# Substitutions in a nanobody against an RND transporter

Target, an RND transporter from unclassified Betaproteobacteria (possibly a single domain): MTATIAAFAFLVLASGSIHGAEGEAHKGQGTVNRVDANAGKVNLTHGPISSLKWPGMTMDFAVKDKQGLAKLKAGQKVEFKVAEQGKGQYVITEIAPVK

Starting nanobody: QVQLVESGGGLVQAGGSLRLSCAASRSDLFVLGWGWYRQAPGKQRELVADISSSGRTDYADSVKGRFTIARDNAKNTAYLQMNSLKPEDTAVYYCNAIPPYRPTEYLWGQGTQVTVSS

Here is the predicted structure of the unmutated complex.
């Protein structure tokens, strides 16, 4: 559970602690600019994410499961989900290549 | 390279109002979150209010109901509306901004003085 602070956090593993940690996951798409797999970070240029009121932009993201970064490289197009963890803090909870 | 430019401070009588503004110098930089902090002489800097990209706000207990934070993304500007001012609100007010690059490295303004006279 703790391995999944964002959207992963609320499965029925604890009695009733379903909280916004919860985090609503917001879908996005973009292109990888660089990956720091050891730090669990990725820099993306992504399109708008209207559920967060974000324009298209280039942004650094922490990634919850850094193993998911192993198959990504600069130039790769991706789909991802991001959760807000706090004021101005966002974490990618899912990320995968697209064609 | 991004600068925050604060304005709107000054001297005001107790019970009065001021509106602080903080503008980012780049219009193409989306700010993930804004905050206002204050520091009175001899005291530590304290959070006054903050606002997220989605518009969620939080306030220090000492200002709830009197102060309102807002953001205008089109102008890349944050505001602090301060009503019912008290002498204990006297401080230097600082804005900060959370950039999309290195979001743990906050950008800070130079500060603007607010003085509330009794």
């Amino acid at each position: 559970m703790t391995a999944t602070i964002a959207a992963f956090a609320f499965l029925v593993l604890a009695s009733g602690s379903i909280h916004g940690a919860e985090g609503e996951a917001h879908k996005g798409q973009g292109t990888v600019n660089r990956v720091d797999a050891n730090a669990g970070k990725v820099n993306l240029t992504h399109g708008p994410i209207s559920s967060l009121k974000w324009p298209g932009m280039t942004m650094d993201f922490a990634v919850k499961d850094k193993q998911g970064l192993a198959k990504l490289k600069a130039g790769q197009k991706v789909e991802f989900k991001v959760a807000e963890q706090g004021k101005g803090q966002y974490v990618i909870t899912e990320i995968a290549p697209v064609k | 390279q991004v600068q925050l430019v604060e304005s709107g401070g000054g001297l005001v009588q107790a019970g009065g109002s001021l509106r602080l503004s903080c503008a980012a110098s780049r219009s193409d930089l989306f700010v993930l979150g804004w905050g206002w902090y204050r520091q009175a002489p001899g005291k530590q800097r304290e959070l006054v209010a903050d606002i997220s990209s989605s518009g969620r706000t939080d306030y220090a207990d000492s200002v709830k109901g009197r102060f309102t934070i807002a953001r205008d993304n089109a102008k890349n500007t944050a505001y602090l509306q301060m009503n019912s001012l008290k002498p204990e609100d006297t401080a230097v007010y600082y804005c900060n901004a959370i950039p999309p690059y290195r979001p743990t490295e906050y950008l800070w303004g130079q500060g603007t003085q607010v003085t509330v006279s009794s």

The site spans target strands, loops and helical residues. The nanobody's CDR1 initially rests on a hydrophobic patch around target Trp54, Met57 and Met59, CDR2 reaches Glu84 and Lys87, and CDR3 follows the strand bearing Asp60. Numbering is sequential along each chain, not by antibody convention.

All structures and binding outcomes here are computed, not measured. Each mutant is made from, and compared with, the best design so far: the incumbent.

## Tyr101 to Arg

What does arginine do at this CDR3 position?

Prediction: The mutant scores above the starting design and becomes the incumbent. Tyrosine only grazes target Asp60, while arginine grazes both Thr58 and Asp60. A positive charge may suit the nearby carboxylate, though no salt bridge appears.

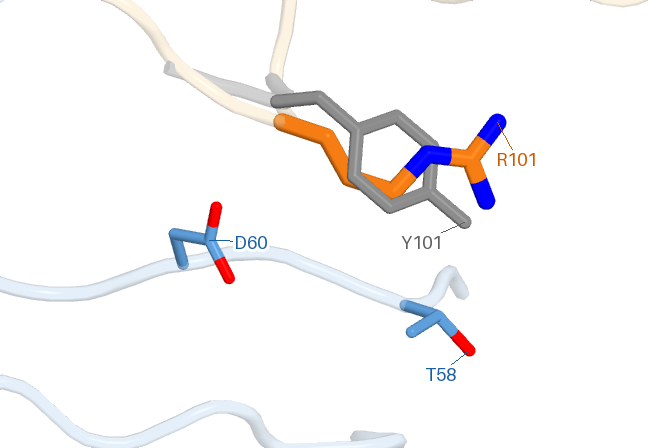
Tyr101 (gray, overlaid on the new pose) to Arg (orange), with target Thr58 and Asp60 (blue). Throughout, dashed lines are the polar contacts of just the one model drawn; a bond that most other predictions lack is treated as absent in the text.

## Leu32 to Phe

How does an aromatic ring fare here in CDR1?

Prediction: It scores far below the incumbent. Leucine nestles against target Trp54, Met59 and Tyr90, whereas the mutant cannot be placed reliably. The ring may be too bulky.

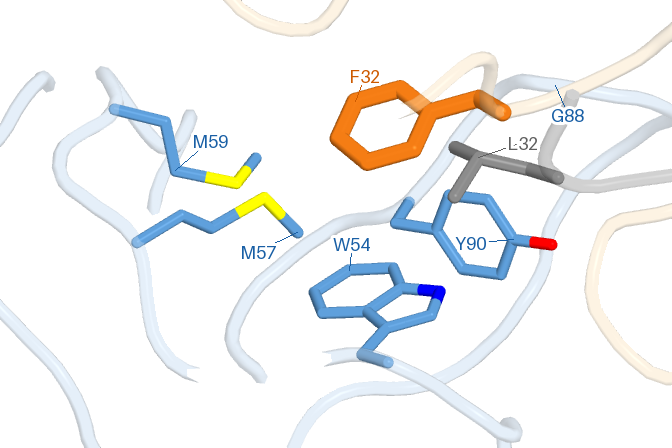
Leu32 to Phe, with target Trp54, Met57, Met59, Gly88 and Tyr90.

## Leu32 to Val

What about a smaller side chain?

Prediction: Valine is expected to weaken binding greatly. Again no trustworthy complex emerges. Valine may fall short of the surface leucine reaches, suggesting that hydrophobicity alone is insufficient.

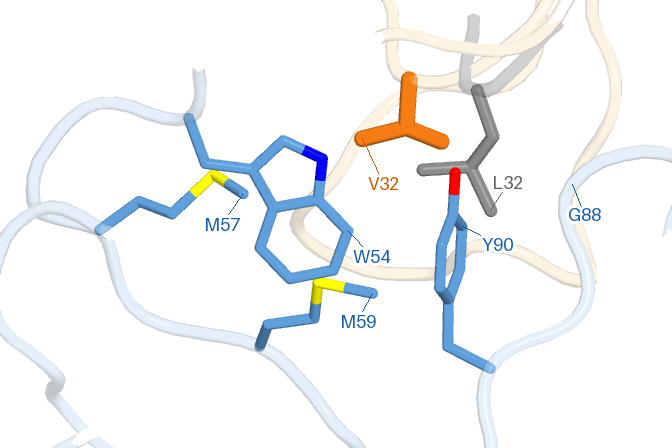
Leu32 to Val, with target Trp54, Met57, Met59, Gly88 and Tyr90.

## Phe30 to Leu

What follows from making this CDR1 residue aliphatic?

Prediction: The mutant scores far below the incumbent. Phenylalanine lies against target Trp54, Pro55 and Met57; with leucine, the binding pose is uncertain. The flat ring may anchor the loop.

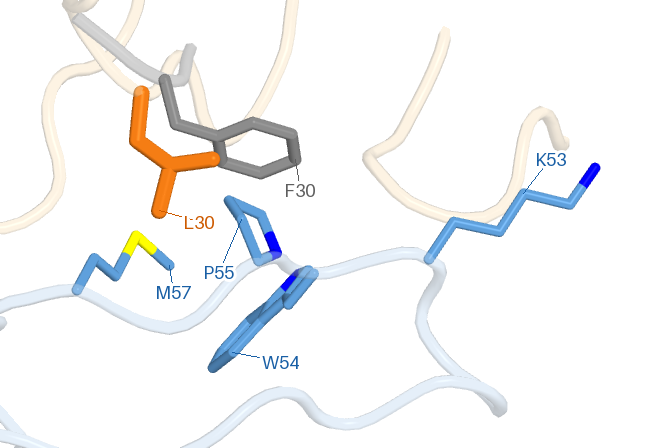
Phe30 to Leu, overlaid on the earlier pose, with target Lys53, Trp54, Pro55 and Met57.

## Gly33 to Leu

What happens when this CDR1 glycine acquires a side chain?

Prediction: Leucine is predicted to strengthen binding and is kept. Glycine makes no lasting contact, but leucine meets target Lys87 and Gly88, probably filling empty space. Binder Asp58 also settles against Lys87, while binder Ser53 loses its hydrogen bond to Tyr90.

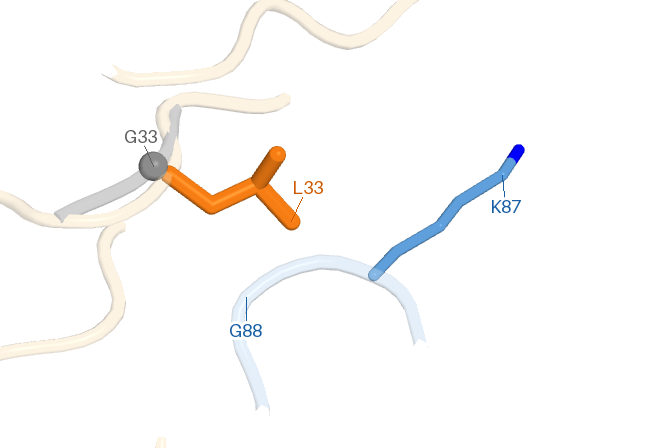
Gly33 to Leu, the old binder overlaid on the new pose, with target Lys87 and Gly88.

## Ser52 to Asp

How does a negative charge fare at this CDR2 position?

Prediction: The mutant scores above the incumbent and replaces it. Serine has no persistent contact, and aspartate sits near the like charge of target Glu84, which does not explain the gain. The benefit may be indirect, since binder Ser54 gains a hydrogen bond to the backbone of target Leu52.

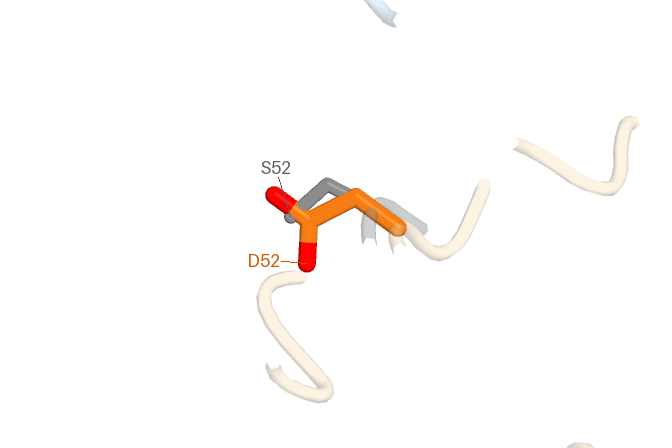
Ser52 to Asp, with no target residue close enough to draw.

## Ser53 to Thr

What does an extra methyl group do in CDR2?

Prediction: Threonine scores below the incumbent. It retains serine's hydrogen bonds to target Trp54 and the Leu52 backbone, and adds packing on Trp54. However, binder Ser54 loses its bond to Leu52, and Asp58 its packing on Lys87. The methyl may nudge the loop aside.

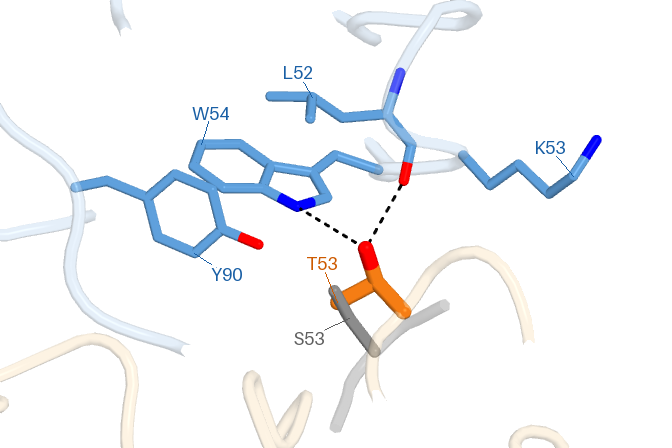
Ser53 to Thr, with target Leu52, Lys53, Trp54 and Tyr90.

## Phe30 to Leu

How does this substitution fare with Leu33 and Asp52 present?

Prediction: It is again expected to weaken binding greatly. This time leucine can be placed, touching target Trp54 and Met57 but missing Pro55. It apparently covers less of the patch than the ring does.

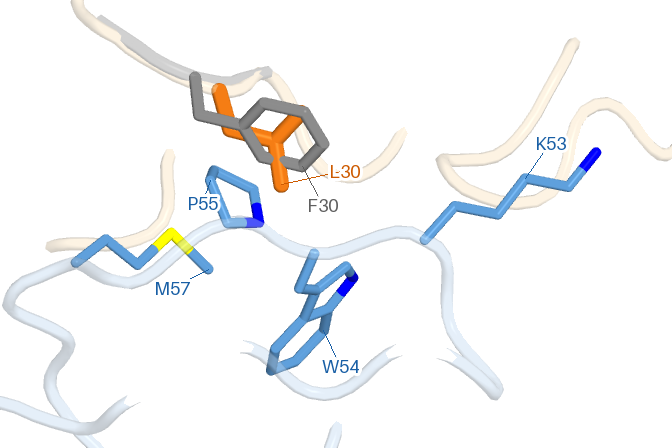
Phe30 to Leu, with target Lys53, Trp54, Pro55 and Met57.

## Pro100 to Ala

What comes of making CDR3 more flexible here?

Prediction: Alanine scores below the incumbent. It still touches target Met57 and Met59, but proline's backbone hydrogen bond with Asp60 disappears, as does that of binder Arg102. Binder Leu32 also leaves Met59, and Arg101 leaves Thr58. A new bond from binder Tyr106 to Gln89 evidently does not compensate.

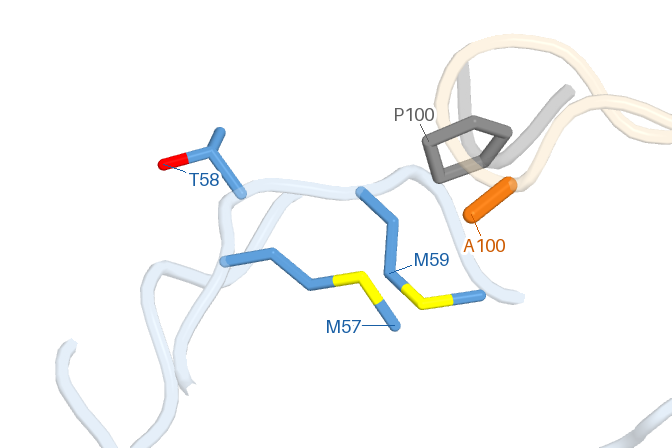
Pro100 to Ala, with target Met57, Thr58 and Met59.

## Leu29 to Phe, Ser54 to Ile and Pro99 to Leu

What is the joint effect of one substitution in each CDR?

Prediction: Together they are predicted to strengthen binding, and all three carry forward. Binder Ile54 trades serine's hydrogen bond for packing on target Leu52 and Lys53. Positions 29 and 99 make no sustained target contact before or after. Binder Pro103 gains contact with Asp60, while Arg101 loses Thr58. No single substitution can be credited.

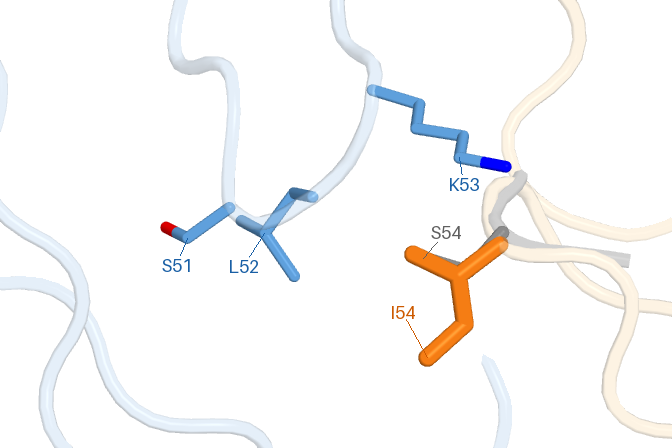
Ser54 to Ile, with target Ser51, Leu52 and Lys53.

## Pro100 to Ala

How does alanine fare with leucine now preceding it?

Prediction: The mutant scores below the incumbent. Contact with both target methionines survives and binder Leu32 gains Tyr90, but positions 100 and 102 again lose their backbone bonds to Asp60. The repetition suggests that proline holds CDR3 in shape for those bonds.

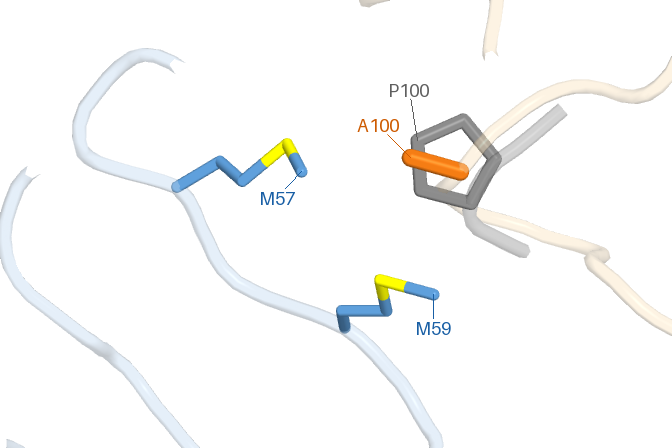
Pro100 to Ala, the old binder overlaid on the new pose, with target Met57 and Met59.

## Phe30 to Ile

What does a β-branched side chain do here?

Prediction: Isoleucine is predicted to weaken binding sharply. It keeps target Trp54 and Pro55 but misses Met57. Although binder Leu32 gains Tyr90, Leu33 loses Gly88, and Arg102 and Pro103 lose their contacts with Asp60. Neither aliphatic replacement seems able to span the whole patch.

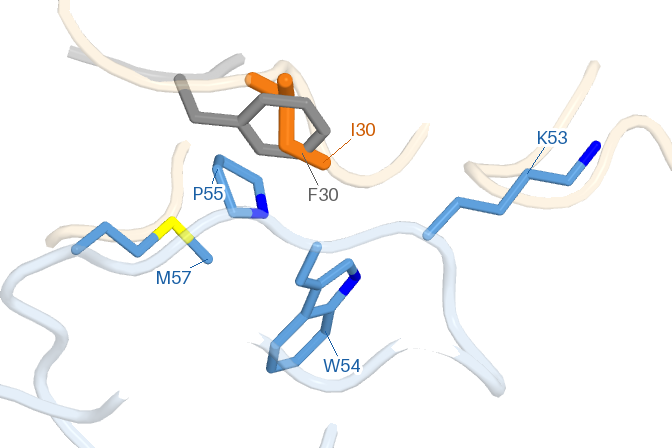
Phe30 to Ile, with target Lys53, Trp54, Pro55 and Met57.

## Leu33 to Met

What happens with an unbranched side chain here?

Prediction: Methionine scores level with the incumbent, so leucine stays. Both lie against target Lys87 and Gly88, suggesting that nonpolar bulk matters more here than exact shape.

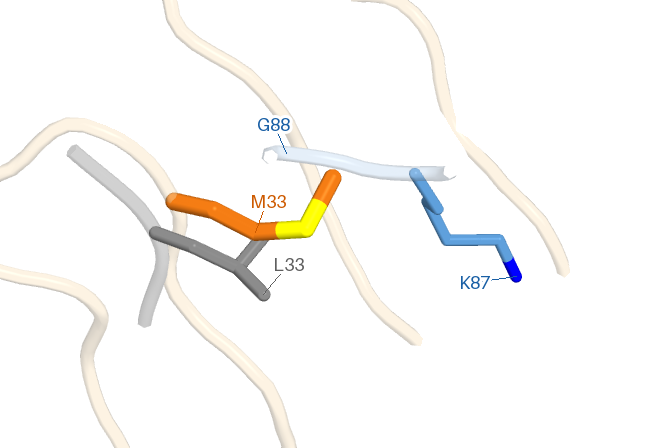
Leu33 to Met, with target Lys87 and Gly88.

## Arg102 to Lys

What does exchanging positive side chains do in CDR3?

Prediction: Computed binding is essentially unchanged, and arginine remains. Both residues make a backbone hydrogen bond to target Asp60, which plausibly explains the tolerance.

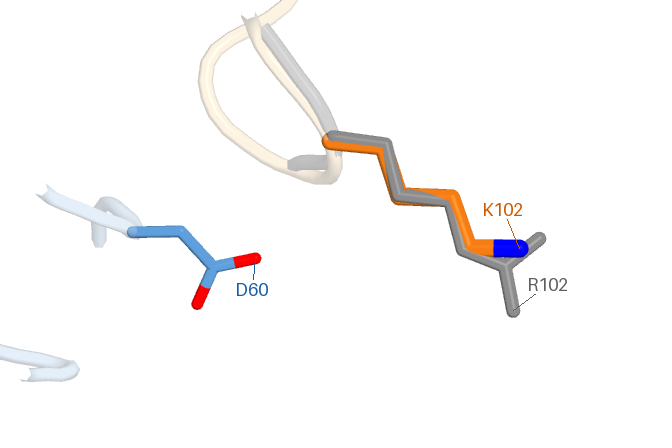
Arg102 to Lys, with target Asp60.

## Leu32 to Tyr

How does a hydroxyl-bearing ring fare here?

Prediction: The mutant scores far below the incumbent. Tyrosine adds target Gly88 and Tyr90 to leucine's Trp54 and Met59, and binder Tyr106 bonds to Gln89. Yet binder Leu33 loses Gly88, and Pro100 and Arg102 lose their backbone bonds to Asp60. The ring probably makes room by displacing its neighbors.

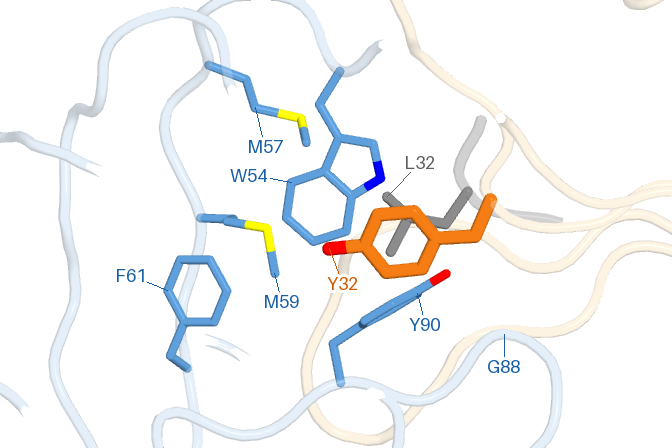
Leu32 to Tyr, with target Trp54, Met57, Met59, Phe61, Gly88 and Tyr90.

## Asp58 to Glu

What does lengthening this CDR2 acid do?

Prediction: The two score about equally, and aspartate is retained. Glutamate gives up packing on target Lys87 but preserves the salt bridge, so charge seems to matter more than length.

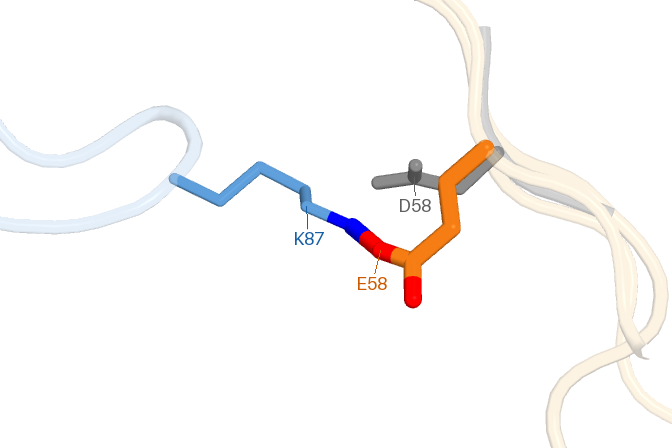
Asp58 to Glu, with target Lys87.

## The resulting design

The best design combines Leu29 to Phe, Gly33 to Leu, Ser52 to Asp, Ser54 to Ile, Pro99 to Leu and Tyr101 to Arg. It scores far above the start, with a confidently modeled interface.

Final nanobody: QVQLVESGGGLVQAGGSLRLSCAASRSDFFVLLWGWYRQAPGKQRELVADIDSIGRTDYADSVKGRFTIARDNAKNTAYLQMNSLKPEDTAVYYCNAILPRRPTEYLWGQGTQVTVSS

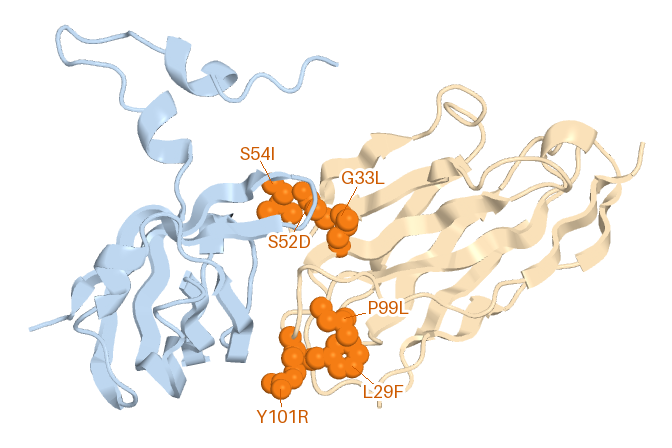
The final complex, with the target pale blue, the binder pale orange and substituted side chains as orange spheres.

## What this target wants

The predictions favor a close fit to the target's hydrophobic patch: binder Phe30 across Trp54, Pro55 and Met57, and binder Leu32 against Trp54 and Met59. Beside them, leucine or methionine at binder position 33 covers target Lys87 and Gly88.

In CDR3, they favor Pro100 on the two methionines, with backbone hydrogen bonds to target Asp60. Arginine is preferred to tyrosine at 101, despite ending near target Arg34, and either arginine or lysine serves at 102.

In CDR2, they favor a small Ser53 bonding to target Leu52 and Trp54, and Asp52 for less clear reasons. Either acid at 58 pairs with target Lys87. Salt bridges from binder Asp50 to Lys87 and Arg56 to Glu84 are present but untested, and Ile54 is supported only alongside Phe29 and Leu99.

The predictions argue against leucine or isoleucine at 30, valine or aromatic rings at 32, threonine at 53 and alanine at 100. Extra contact at one residue is a poor bargain when it appears to cost the surrounding loops theirs.